# A minibinder against a PqqD family protein

The target was a PqqD family protein of the HPr-rel-A system from Nitrosomonadaceae, possibly a single domain of it: MFWRSTDFTSLLIEEWEEEFIVFQPTSGKTHFLNKLGMQLLLELDKYHQSAYSEDQICQCLLDRFQLQSAPHFLEQVKKTLRRFEELGLVEQVKRDPVSAR

The starting design was a minibinder of 79 residues: SPEIQVFIFFNLLLQAGEFKSEEEVARFKESVKQKDDEEAVKAIKKYVRIIFNANGITNASDEKLTRIAERILKAIKEQ

The site lay across the target's strands, where L12, W16, I21, F23 and F32 formed a hydrophobic surface, accompanied by the polar T30 and the acidic E14, E17 and E19. The binder laid helix 1 across these strands, met target F32 with helix 3 and the following loop, and reached target residues E15 to E19 with helix 4. All structures and effects here came from computational prediction and may not reflect real binding.

## Helix 1 and target E14

Round 1 changed I to T at position 4, where the isoleucine had rested against target L12. Compared with the starting design, the substitution was predicted to preserve affinity, and it was not kept. The threonine leaned on target E14 instead, so one small contact may have replaced another.

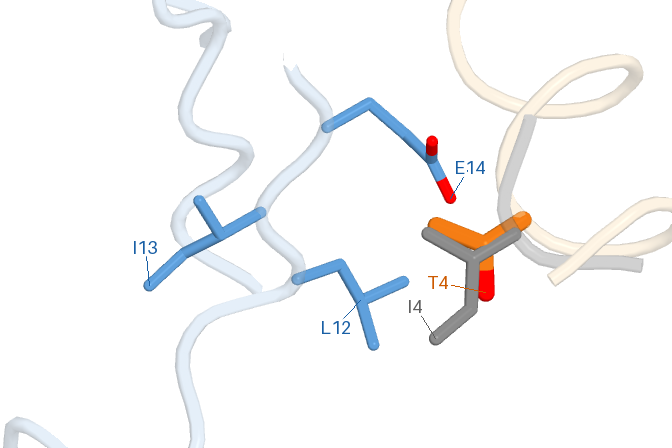
I to T at position 4 beside target L12, I13 and E14, with the old side chain gray, the new one orange and target residues blue. In every panel, a dashed line is a polar contact in that particular model; some don't hold up in repeat predictions, and the text doesn't count them.

Round 2 changed Q to T at position 5, whose glutamine had lain against target E14. Predicted binding went up, and the variant became the running best. The threonine formed a hydrogen bond to E14. A short hydroxyl side chain probably suited that carboxylate, enough to outweigh losing binder S1's backbone hydrogen bond to it and binder I51's contact with target W16.

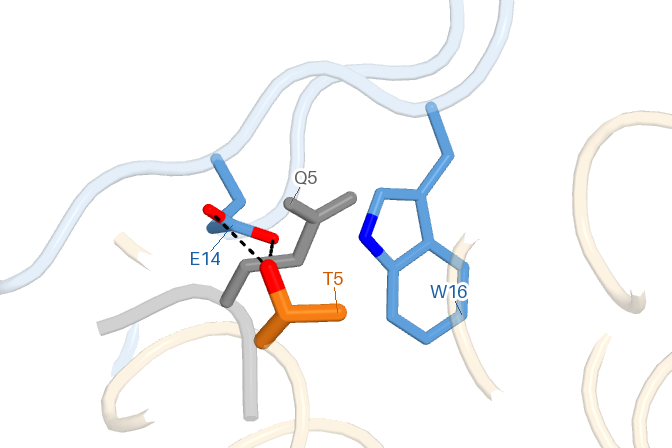
Q to T at position 5, with target E14 and W16.

## Around target T30, F32 and the acidic edge

Round 3 combined L to R at position 12, K to R at position 64 and R to H at position 67. Binder L12 had touched target W16, T30 and F32, while K64 and R67 had formed salt bridges with target E19 and E17, respectively. In the model, the combination rendered the binder far less potent than the running best.

Binder R12 retained only target T30, R64 preserved the lysine's interactions, and H67 traded the salt bridge for a hydrogen bond. A charge beside aromatic rings, weaker pairing with target E17, or both could have been responsible.

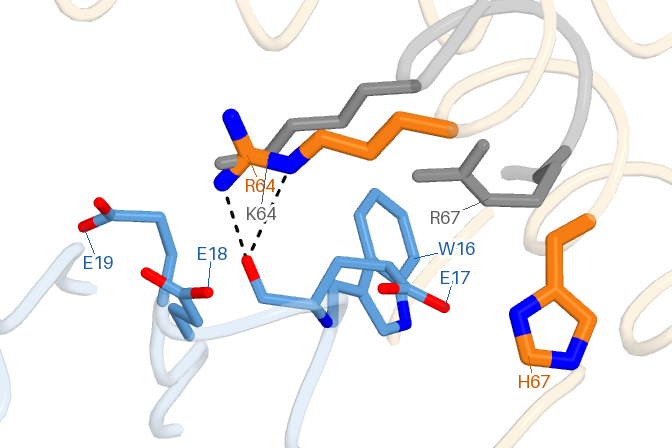
K to R at position 64 and R to H at position 67, with target W16, E17, E18 and E19.

Round 4 changed S to N at position 1, N to Y at position 11 and L to N at position 12. The serine had grazed target E14, the asparagine had touched target F23 and hydrogen-bonded to T30, and the leucine had spanned target W16, T30 and F32. The set was predicted to leave affinity about the same and was not adopted.

Binder N1 remained peripheral, N12 touched only target T30, and binder Q15 lost a hydrogen bond to the T30 backbone. The tyrosine lay against target F23 and G28 and hydrogen-bonded to the G28 backbone, which may have offset those losses.

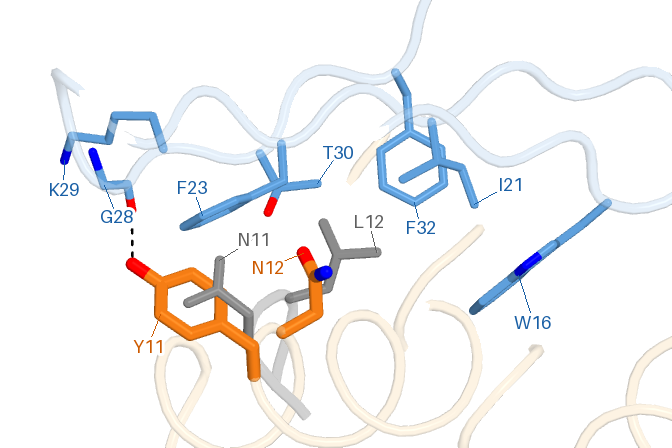
N to Y at position 11 and L to N at position 12, near target W16, F23, G28, T30 and F32.

Round 5 changed I to M at position 57, a loop residue touching target E19 and F32. Computed binding stayed put, as did the running best. Methionine reached the same partners, suggesting some freedom in the shape of this hydrophobic side chain.

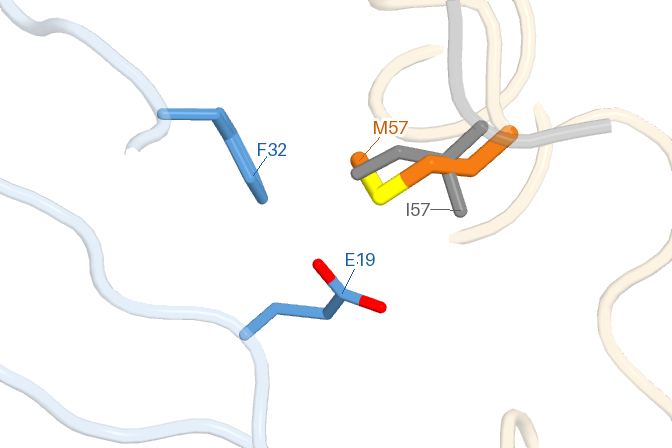
I to M at position 57, with target E19 and F32.

## The start of helix 1

Round 6 brought together I to T at position 4, T to I at position 5 and I to L at position 8. Binder I4 had touched target L12 and E14, T5 had hydrogen-bonded to target E14, and I8 had sat against target E14, W16 and I21. The variant was modelled as a less potent binder than the running best.

Binder T4 made only glancing contact, I5 met target E14 without a hydrogen bond, and L8 exchanged target W16 for F23. Binder L12 also lost touch with W16. Removing the hydroxyl at position 5 was a plausible cause, though it was not isolated.

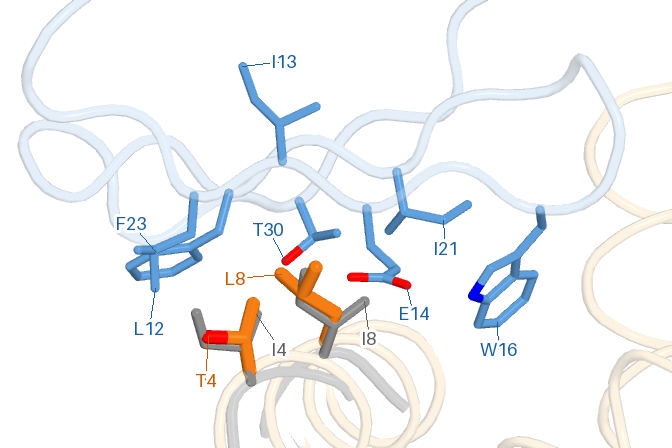
I to L at position 8 and I to T at position 4, near target L12, E14, W16, I21 and F23.

Round 7 changed I to T at position 4 alone, where isoleucine had contacted target L12 and E14. This was predicted to preserve affinity, and the running best stood. The threonine only brushed the target, while binder I8 gained contact with target F23 and binder I51 with target W16. Bulk at position 4 appeared dispensable.

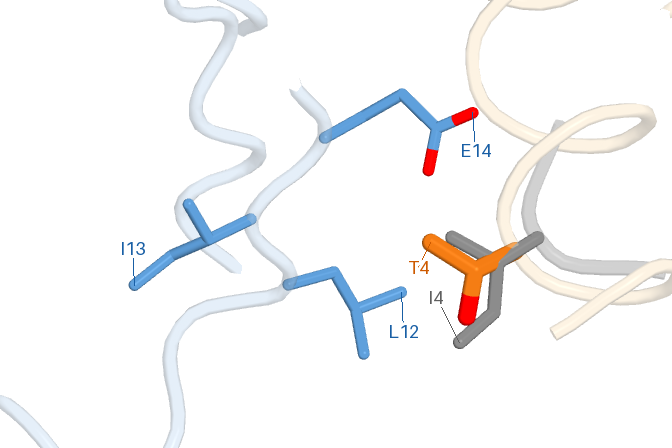
I to T at position 4, with target L12, I13 and E14.

## Helix 3 and the hydrophobic surface

Round 8 changed A to T at position 43, a helix 3 residue with no lasting target contact. Predicted binding rose, and the substitution joined T5 in the running best. The threonine made no steady contact either. Binder Q15 newly rested on target T30, but the contacts did not clearly explain the gain.

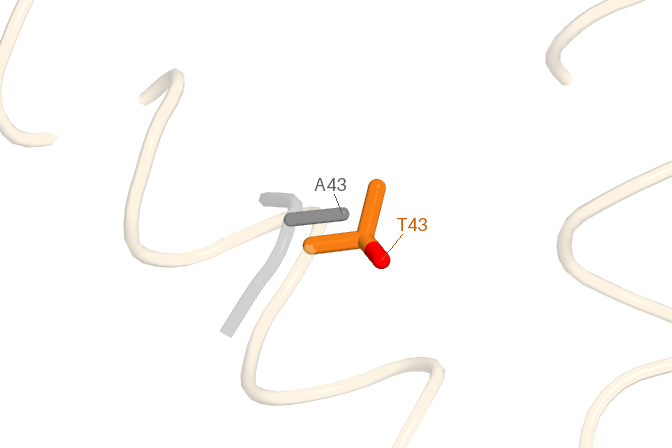
A to T at position 43, with no target residue close enough to draw.

Round 9 changed I to L at position 8, V to L at position 48 and I to L at position 57. Binder I8 had touched target L12, E14, W16 and I21, V48 had lacked a steady target partner, and I57 had met target E19 and F32. The computed result was a more potent binder, and all three leucines were carried forward.

Binder L8 exchanged target L12 for F23 while keeping W16, L48 grazed that tryptophan, and L57 kept the same partners. Binder K64 settled against target E19 and binder R71 against W16, although binder F9 drew back from W16. A better fit around the aromatic side chains seemed likely, but no single leucine could be credited.

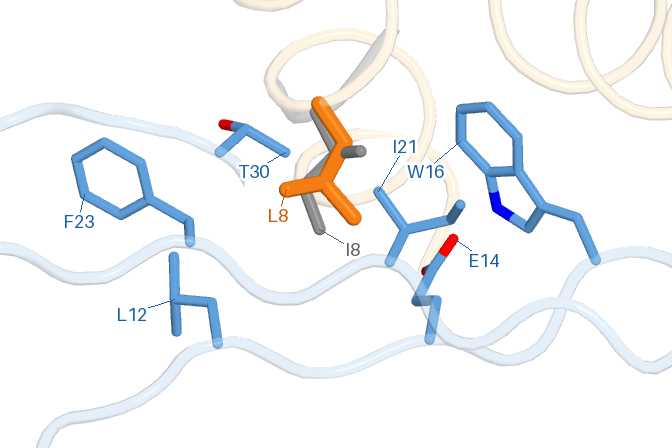
I to L at position 8, among target L12, E14, W16, I21, F23 and T30.

Round 10 changed L to K at position 8, L to F at position 12 and I to L at position 51. Binder L8 had covered target E14, W16, I21 and F23, binder L12 had covered target W16, T30 and F32, and I51 had touched target F32. The set was predicted to reduce affinity sharply.

The lysine formed a salt bridge with target E14 but also lay across target L12, I21 and F23. The phenylalanine reached target H31 in place of W16, and L51 scarcely met target F32. The cost of partly burying a charge, together with looser contact on the aromatic rings, may have outweighed the new ion pair.

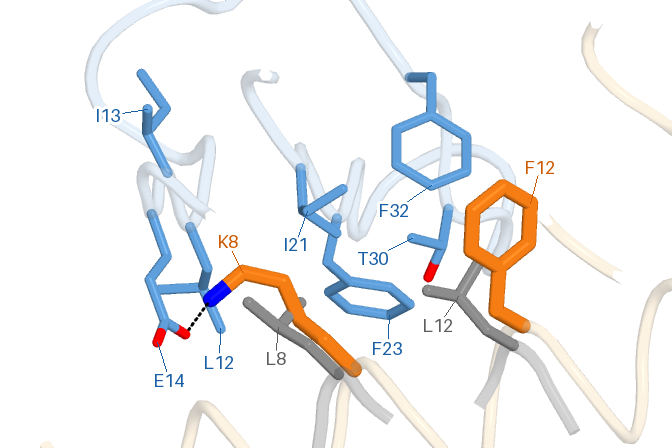
L to K at position 8 and L to F at position 12, near target L12, E14, I21, F23, T30 and F32.

Round 11 again changed I to T at position 4, whose isoleucine by then touched only target E14. Modelled binding held level, and isoleucine was retained. Threonine made the same contact, consistent with an undemanding position.

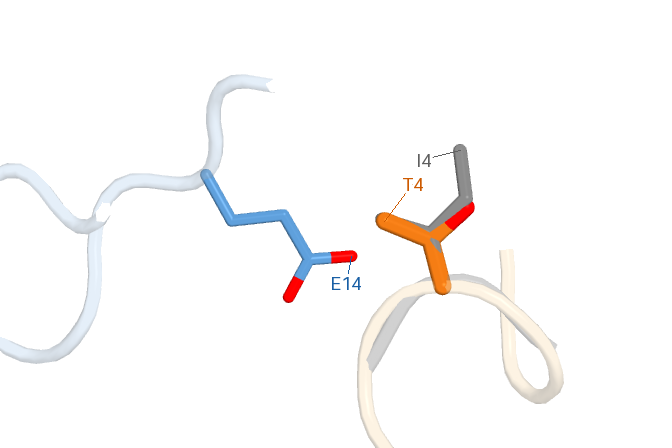
I to T at position 4, beside target E14.

Round 12 changed F to E at position 9, where the phenylalanine had only skimmed target W16. The binder was predicted to be far less potent than the running best. No reliable bound arrangement emerged, so new contacts could not be assigned. The ring may have supported the binder's own fold, or the added negative charge may have been unwelcome near an acidic site.

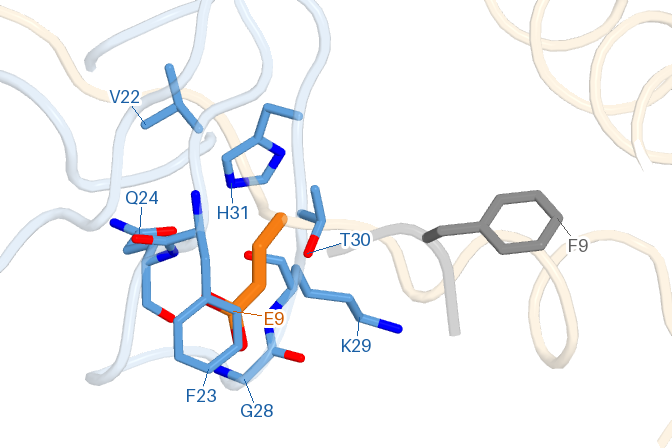
F to E at position 9, with the variant laid onto the earlier design's pose, near target F23, G28, K29 and T30.

## Helices 2 and 3 behind the interface

Round 13 changed R to A at position 27, a helix 2 residue without a persistent target contact. Affinity was predicted to be preserved, and the substitution was not kept. Alanine also stayed clear of the target, which probably explained the tolerance.

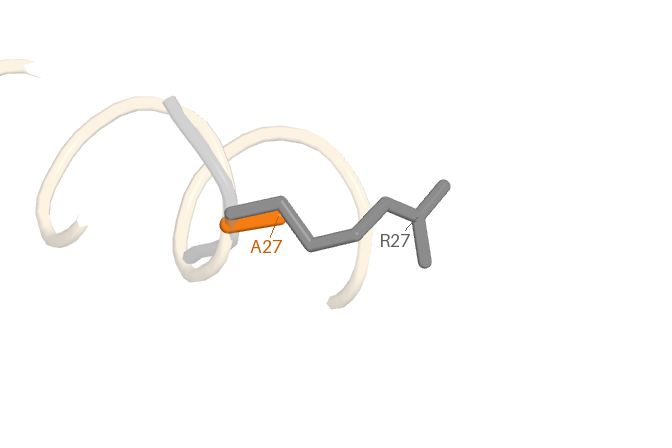
R to A at position 27, with no target residue near enough to show.

Round 14 changed V to T at position 41, in helix 3 and likewise out of steady contact. Expected binding stayed put, leaving the running best unchanged. The threonine, similar in size to valine, found no target partner and apparently disturbed little.

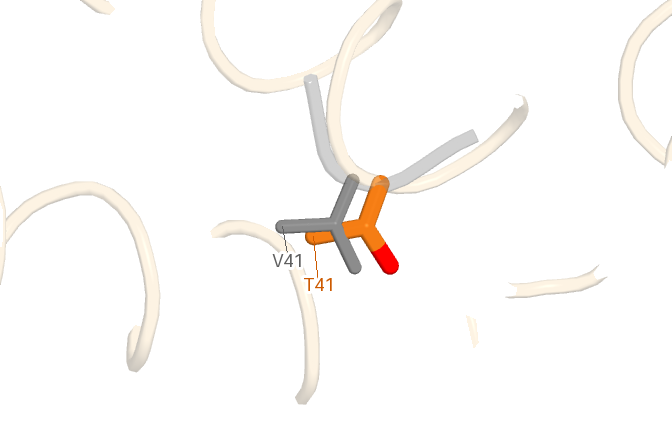
V to T at position 41, with no target residue within drawing range.

## Target W16 and its acidic neighbors

Round 15 changed L to I at position 8, L to S at position 57 and R to P at position 71. Binder L8 had touched target E14, W16, I21 and F23, and L57 had met target E19 and F32. Binder R71 had formed a salt bridge with target E14, hydrogen-bonded to the E15 backbone and rested on W16. The prediction was for a less potent binder than the running best.

Binder I8 traded target F23 for L12, S57 hydrogen-bonded to target E19 but gave up F32, and P71 held none of the arginine's contacts. Those losses probably contributed, and proline may also have distorted helix 4.

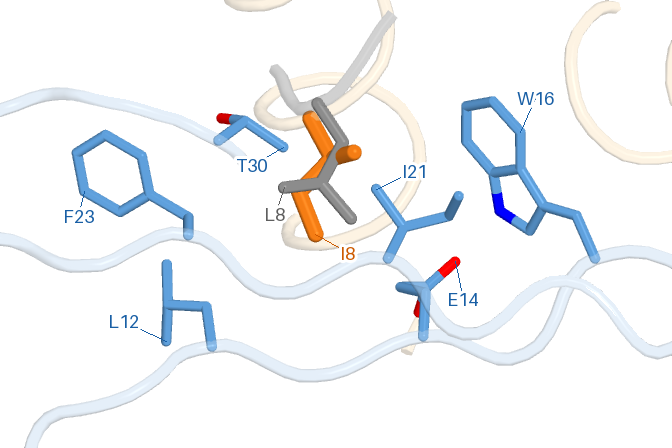
L to I at position 8, with target L12, E14, W16, I21, F23 and T30.

Round 16 changed I to S at position 4, where isoleucine had leaned on target E14. The substitution was predicted to preserve affinity and was not adopted. Serine hydrogen-bonded to E14, and both it and binder L8 touched target L12. A hydrogen bond at this edge may have gained little over one to water.

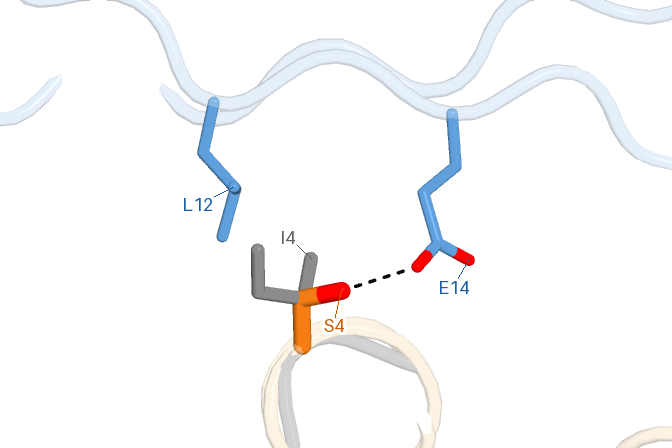
I to S at position 4, with target L12 and E14.

## The whole interface

The best design overall came from round 9 and had this sequence: SPEITVFLFFNLLLQAGEFKSEEEVARFKESVKQKDDEEAVKTIKKYLRIIFNANGLTNASDEKLTRIAERILKAIKEQ

It carried T5, L8, T43, L48 and L57 in place of the starting residues. It was predicted to bind far better than the starting design, and its interface was modelled with confidence.

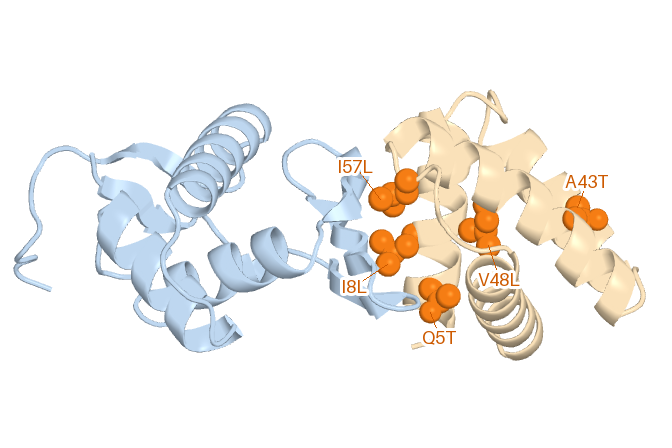
The final complex, with the target pale blue, the binder pale orange and side chains that differ from the start as orange spheres.

The predictions favored a hydrophobic center with polar partners around it. Binder F7, L8 and L12 covered the target's strands, I51, F52 and L57 gathered around target F32, and I68 and I72 met target W16. Leucine or isoleucine suited position 8, and either of these or methionine suited position 57. Around them, a threonine at position 5 was favored for its likely hydrogen bond to target E14. Binder N11 and Q15 hydrogen-bonded to target T30, and the basic K64, R67 and R71 paired with target E19, E17 and E14, respectively. Positions 4, 27 and 41 tolerated the single substitutions tried, while threonine at position 43 helped for no evident reason.

The clearest predicted liability was glutamate in place of binder F9, despite that ring's slight contact with the target. On the less direct evidence of combined substitutions, the predictions also argued against positive charges at positions 8 and 12, losing the hydroxyl at position 5, serine at position 57, and giving up the salt bridges of helix 4.